Interviewer: The target is a RelE/ParE family toxin from a Collinsella type II toxin-antitoxin system: MEVQYFEDDQGRQPAREFIDGLDPKMRAKVFGRLLLLEEYGERLPMPFARHLEDGIFELRTPQGSNITRLLYFFFVGNRAIVTNGFVKKTQRTPRKEIERAKKFREIWRSHNDWL

The starting design is a 66-residue minibinder: SSIYYPLLGRILMEIGELILLLKKVINDKDISEEKKKREIKEILKDIKADIDEAIEVVEEIKKEEQ

The predicted pose of the binder on its target:
Amino acid sequence: MEVQYFEDDQGRQPAREFIDGLDPKMRAKVFGRLLLLEEYGERLPMPFARHLEDGIFELRTPQGSNITRLLYFFFVGNRAIVTNGFVKKTQRTPRKEIERAKKFREIWRSHNDWL
Amino acid sequence: SSIYYPLLGRILMEIGELILLLKKVINDKDISEEKKKREIKEILKDIKADIDEAIEVVEEIKKEEQ
């Protein structure tokens, strides 16, 4: 599985910027989890990854008392596109983060037009 | 075929690395006792998070066997 960051029209990568803002211990562990996603792809199971809804998945990285979550979706050509991230302080993934991931997915699809 | 035993192994490797780090901090003579205690507690919390995740993996194994 090739893991890629979503990139907007301005060249910004929201998930990459989020990861860069993490403390070093969490960031290192998040990179380790991205390697698991690269290795296992769609087969990566709970508790590492979870399907949320409508093809939006979350990658879970626990460290200390925090859980970092990265949202992603699968795309043709054996690719996983990581859209956005957050640190979960509640048990549920915030609706706004799921909607952001869906919005970024639509932008991605518009730039990867195929017939 | 179970995907879980290799994944459990990855968590156990990380716990081992954290235990080595913990031993290094315990033996560090160049930090204050207050900083040492904070770092030990933080590493123990990291180990606990990995143990909790390993337990979740074992629970998923039980579910798959059903």
């Amino acid at each position: 599985m090739e893991v890629q960051y979503f990139e907007d029209d301005q060249g910004r990568q929201p998930a990459r910027e989020f990861i860069d803002g993490l403390d070093p211990k969490m960031r290192a562990k998040v990179f380790g989890r991205l390697l698991l996603l690269e290795e296992y792809g769609e087969r990566l199971p709970m508790p590492f990854a979870r399907h949320l809804e409508d093809g939006i998945f979350e990658l879970r990285t626990p460290q200390g008392s925090n859980i970092t979550r990265l949202l992603y979706f699968f795309f043709v050509g054996n690719r996983a596109i990581v859209t956005n991230g957050f640190v979960k302080k509640t048990q549920r993934t915030p609706r706004k983060e799921i909607e952001r991931a869906k919005k970024f997915r639509e932008i991605w699809r518009s730039h990867n037009d195929w017939l | 075929s179970s995907i879980y035993y290799p994944l459990l192994g990855r968590i156990l490797m990380e716990i081992g690395e954290l235990i080595l780090l913990l031993k290094k901090v315990i033996n560090d003579k160049d930090i204050s006792e207050e900083k040492k205690k904070r770092e030990i507690k933080e590493i123990l919390k990291d180990i606990k998070a990995d143990i909790d995740e390993a337990i979740e993996v074992v629970e998923e194994i039980k579910k798959e066997e059903q």

Where do they meet?

Designer: Two binder helices cover a hydrophobic patch formed by the target's Leu36, Tyr40, Pro45, Pro47 and Phe48. Beside it, the target's Lys25, Lys29 and Arg33 meet acidic binder side chains. Every structure and outcome here is a computed prediction, not a laboratory measurement.

Interviewer: Would Leu7Ala + Asp46Asn bind any differently from the start?

Designer: Yes, far more weakly, the prediction says. Binder Leu7 nestles against target Leu36, Tyr40, Pro45 and Phe48, while binder Asp46 pairs with target Lys25 and hydrogen-bonds to Gln63 and the Gly64 backbone. The variant has no reliable placement; lost bulk or lost charge could be responsible.

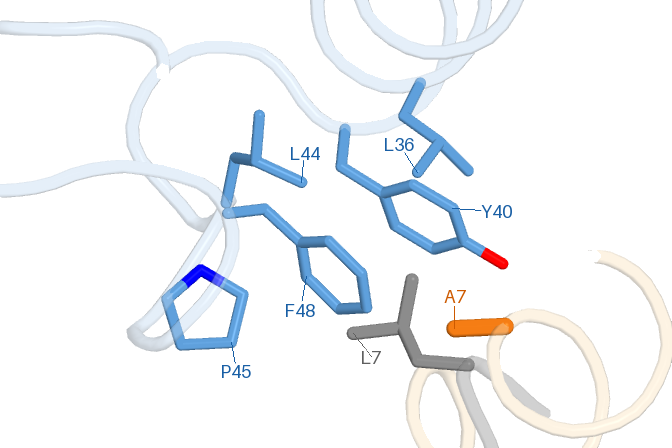
Leu7Ala, old side chain gray and new orange, with target Leu36, Tyr40, Pro45 and Phe48 in blue. Dashes in these pictures mark polar contacts in a single prediction; the text goes by what most predictions agree on, which may be fewer bonds.

Interviewer: What happens with Glu60Gln + Lys62Glu?

Designer: Predicted binding is roughly unchanged, so the start remains the running best. Glutamine rests on target Met46 as glutamate does, and binder position 62 makes no lasting contact either way.

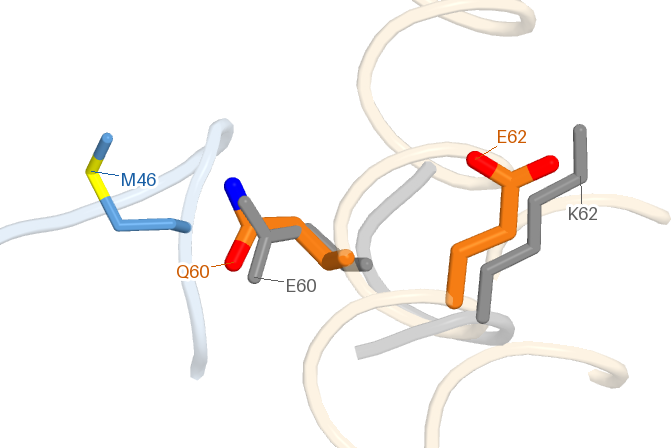
Glu60Gln + Lys62Glu, with target Met46.

Interviewer: Is Ile11Ala + Glu42Leu a better binder?

Designer: No, they're predicted to be on par, and neither swap stays. Binder position 11 loses its contact with target Phe48, and position 42 stops grazing target Lys25. Both contacts seem dispensable here.

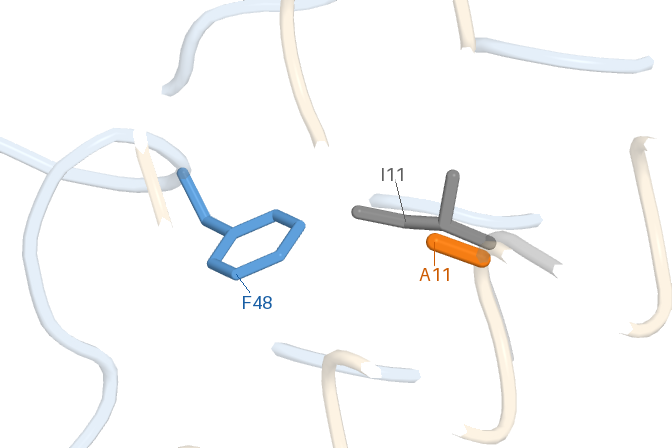
Ile11Ala, with target Phe48.

Interviewer: How does Asp46Ala + Glu56Asp affect the bound state?

Designer: The modelled complex is destabilised. Alanine gives up the salt bridge to target Lys25 and both hydrogen bonds. The shorter Asp56 keeps target Pro47 but loses a salt bridge to Arg60. A new bridge from binder Glu14 to target Arg33 apparently cannot compensate.

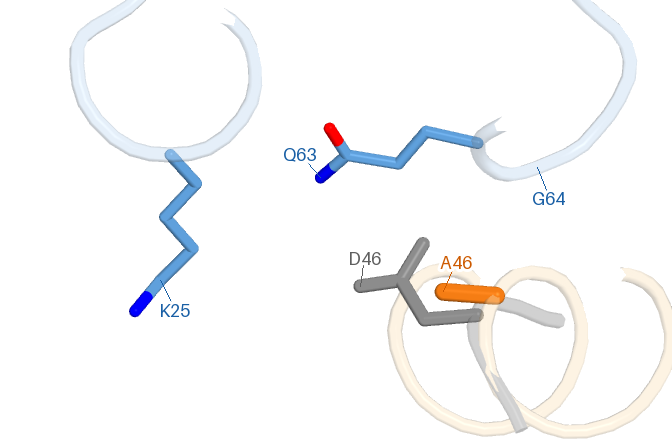
Asp46Ala, with target Lys25, Gln63 and Gly64.

Interviewer: Would Leu7Tyr alone change binding?

Designer: Yes, it's predicted to be far weaker, with no trustworthy bound arrangement. Leucine fits among the target's hydrophobic side chains, where a larger ring with a polar hydroxyl probably does not.

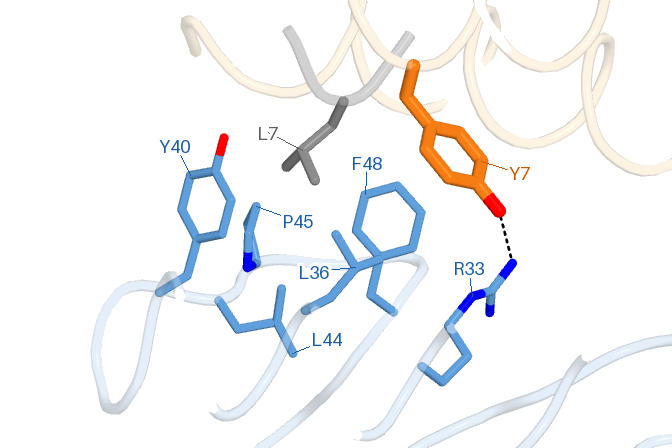
Leu7Tyr, with target Leu36, Tyr40, Pro45 and Phe48.

Interviewer: What if we go with Ile19Leu + Asp46Glu?

Designer: Computed binding gets weaker, and the binder's placement becomes uncertain. Binder Ile19 has no steady target contact, so I suspect glutamate's extra length upsets the polar contacts at 46, though this step cannot separate the swaps.

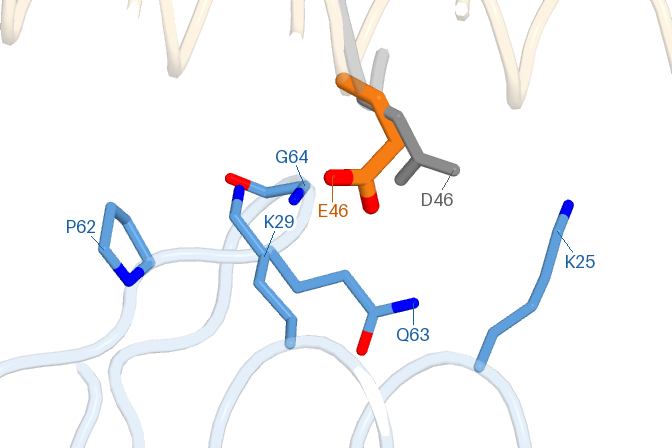
Asp46Glu, with target Lys25, Gln63 and Gly64.

Interviewer: Does Lys45Tyr + Glu53Asp beat the running best?

Designer: No, it's a far poorer binder in the prediction, with no dependable docking. Binder Lys45 only brushes target Gly64, whereas binder Glu53 bridges to target Arg33 and lies against Pro47, Phe48 and Pro62. Aspartate may be too short for that, but the tyrosine could also contribute.

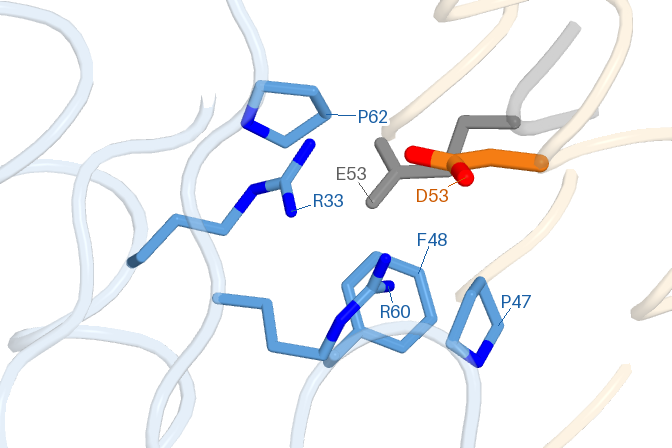
Glu53Asp, with target Arg33, Pro47, Phe48 and Pro62.

Interviewer: What does Glu42Lys + Val57Asn do to the complex?

Designer: It's predicted to be less stable. Binder Val57 covers target Pro47 and Phe48; asparagine keeps only Pro47. Position 42 loses its faint touch on target Lys25, and several other contacts shift. A polar amide plausibly suits this greasy patch poorly.

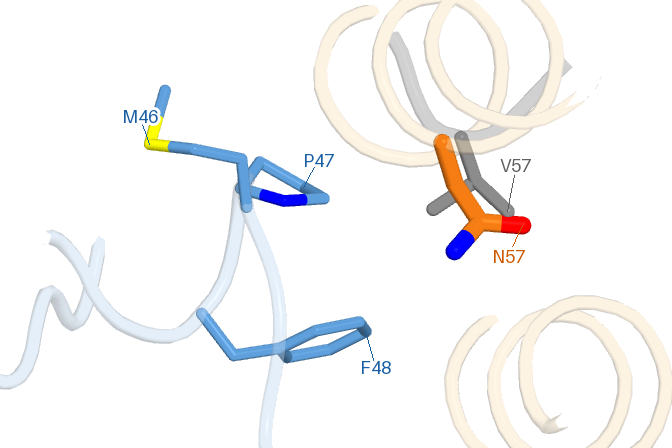
Val57Asn, with target Met46, Pro47 and Phe48.

Interviewer: Would Leu18Asp bind any differently?

Designer: Yes, more strongly by prediction, and it becomes the running best. Leucine makes no lasting contact, but aspartate forms a salt bridge with target Lys25, the likely source of the gain. Among other shifts, binder Glu14 picks up target Arg33, while binder Asp46 loses its hydrogen bond to target Gln63.

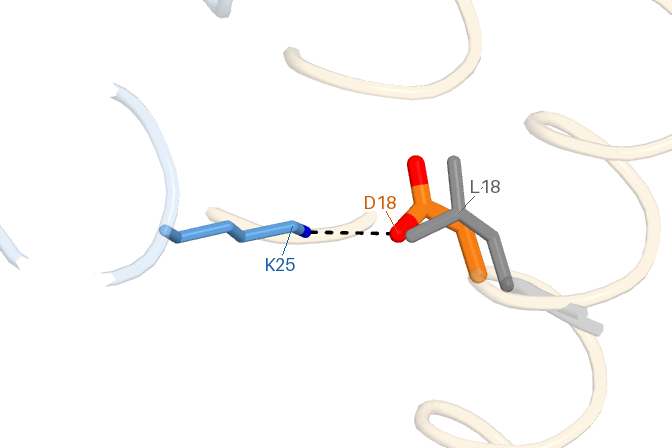
Leu18Asp, with target Lys25.

Interviewer: What happens if we add Glu14Asp + Val57Ile?

Designer: Expected binding weakens. Binder Glu14 bridges target Lys29 and Arg33, while aspartate scarcely reaches Lys29. Isoleucine retains valine's contacts with target Pro47 and Phe48, so the shortened acid is the likelier cause.

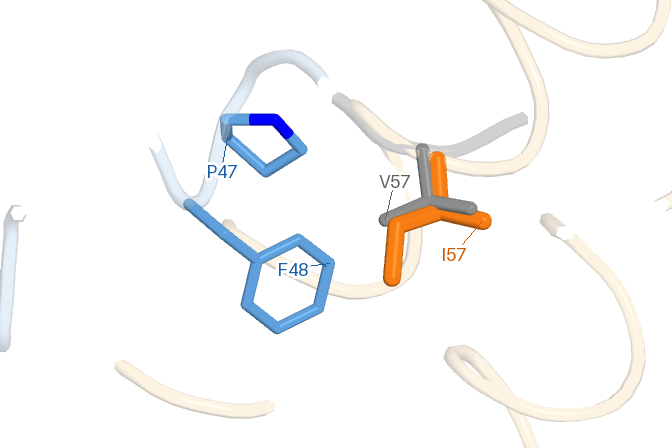
Val57Ile, with target Pro47 and Phe48.

Interviewer: Is the Lys37Ala version better?

Designer: No, it's computed to be level with the running best and isn't kept. Neither side chain at this second-helix position engages the target.

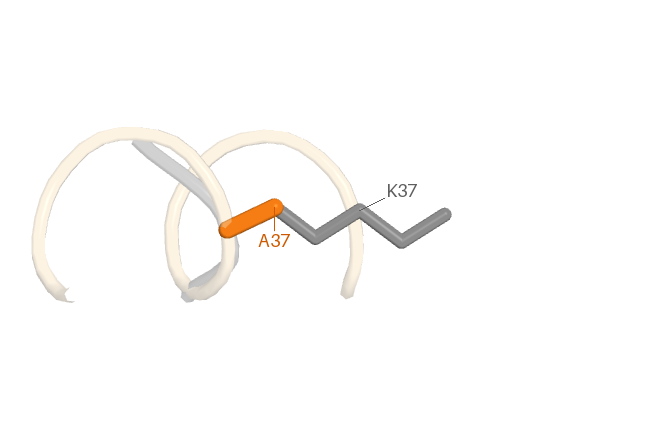
Lys37Ala, with no target residue near enough to draw.

Interviewer: How would you characterise the impact of Glu53Val?

Designer: The predicted bound state is destabilised. Valine touches target Phe48 and Pro62 but gives up Pro47 and the Arg33 salt bridge. Binder Glu14 also loses its bridge to target Lys29. Hydrophobic contact seems a poor substitute for this acid.

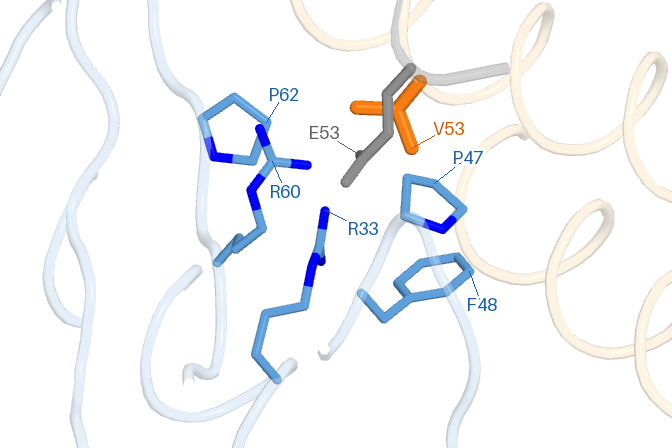
Glu53Val, with target Arg33, Pro47, Phe48 and Pro62.

Interviewer: Would Ile3Trp alter binding?

Designer: Yes, modelled binding is far weaker. Early in the first helix, isoleucine sits against target Tyr40, Arg43 and Pro45. Tryptophan loses Arg43, and the bridges from binder Arg10 to target Glu39 and binder Glu14 to target Lys29 disappear. Its bulk may nudge the helix out of position.

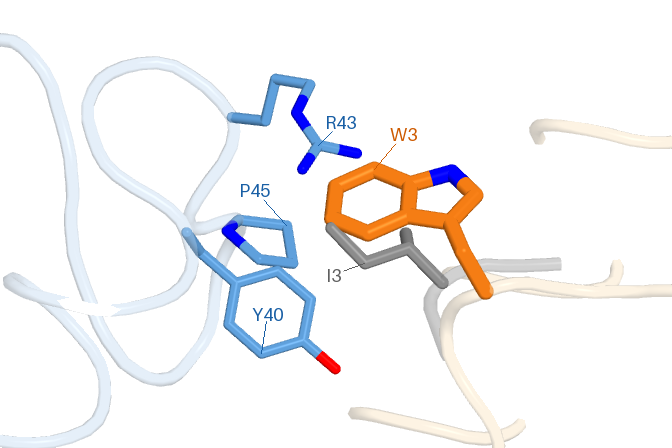
Ile3Trp, with target Tyr40, Arg43 and Pro45.

Interviewer: What comes of Arg10Phe + Glu14Ser + Asp18Leu + Asp46Lys?

Designer: Predicted binding gets much weaker. Phenylalanine lies against target Gly32, Arg33 and Leu36, but the four positions surrender their salt bridges to target Glu39, Lys29, Arg33 and Lys25. The new lysine may also repel target Lys25. No single swap can take the blame.

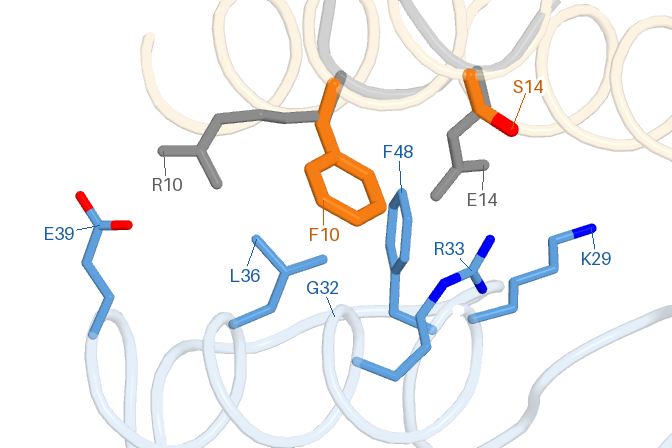
Arg10Phe + Glu14Ser, with target Lys29, Gly32, Arg33, Leu36 and Glu39.

Interviewer: Is Leu20Ile + Leu21Glu better than the running best?

Designer: Yes, it's the better binder as modelled, and both swaps carry forward. Binder Leu21 only skims target Lys25, whereas glutamate forms a salt bridge to it. Position 20 stays off the interface, so the added acid is the probable explanation, though it isn't tested alone.

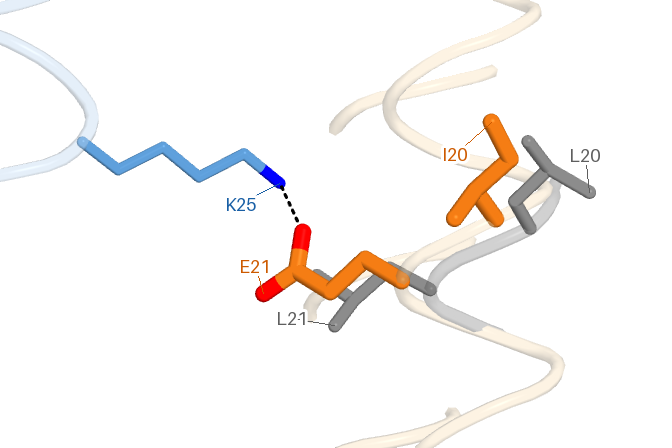
Leu20Ile + Leu21Glu, with target Lys25.

Interviewer: How does the binder's Glu17Gly + Asp30Ser + Glu39Lys + Ile61Leu affect the bound state?

Designer: It's stabilised in the prediction, so all four stay. They span both helices and the connecting loop, and none holds a target contact before or after. The contacts don't explain this gain.

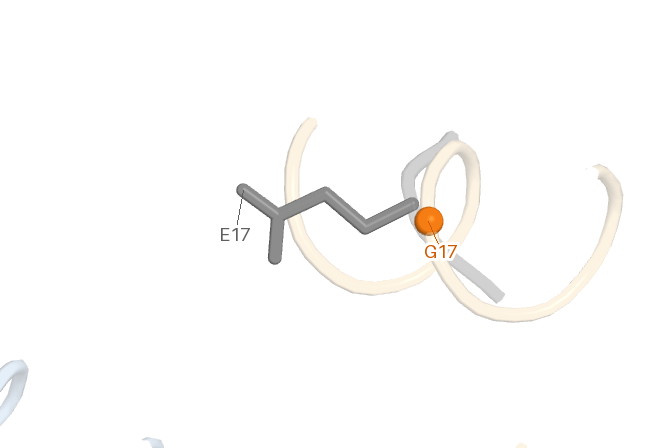
Glu17Gly, with no target residue near enough to draw.

Interviewer: Which design is best overall?

Designer: The one carrying Glu17Gly + Leu18Asp + Leu20Ile + Leu21Glu + Asp30Ser + Glu39Lys + Ile61Leu. Its interface is confidently modelled, and it's predicted to bind far better than the start: SSIYYPLLGRILMEIGGDIIELKKVINDKSISEEKKKRKIKEILKDIKADIDEAIEVVEELKKEEQ

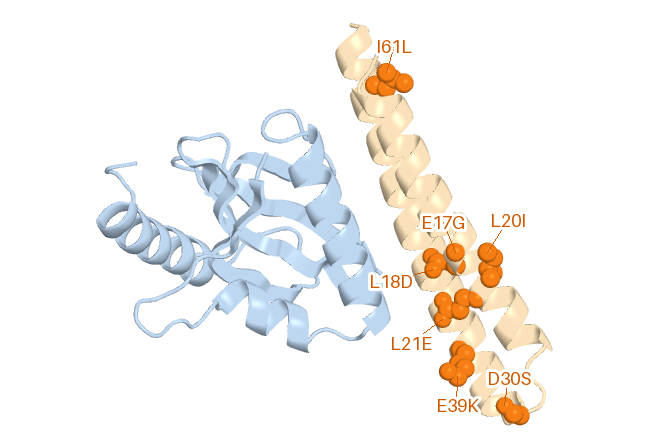
The final complex, target pale blue and binder pale orange, with side chains that differ from the start as orange spheres.

Interviewer: What does this target want from a binder?

Designer: The predictions favour medium-sized aliphatic side chains on the hydrophobic patch: binder Ile3, Leu7 and probably Val57, with Ile11 looking less important. They also favour acids facing the basic patch: binder Asp18, Glu21 and Asp46 around target Lys25, and binder Glu14, Asp50 and Glu53 along target Lys29 and Arg33, although Asp50 is never varied. Binder Arg10 supplies the opposite charge for target Glu39.

They argue against large aromatics at binder positions 3 and 7, and against trading Glu53 for a hydrophobic residue. More tentatively, since those swaps come in combinations, they favour preserving each acid's length: glutamate at 14 and 53, and aspartate at 46.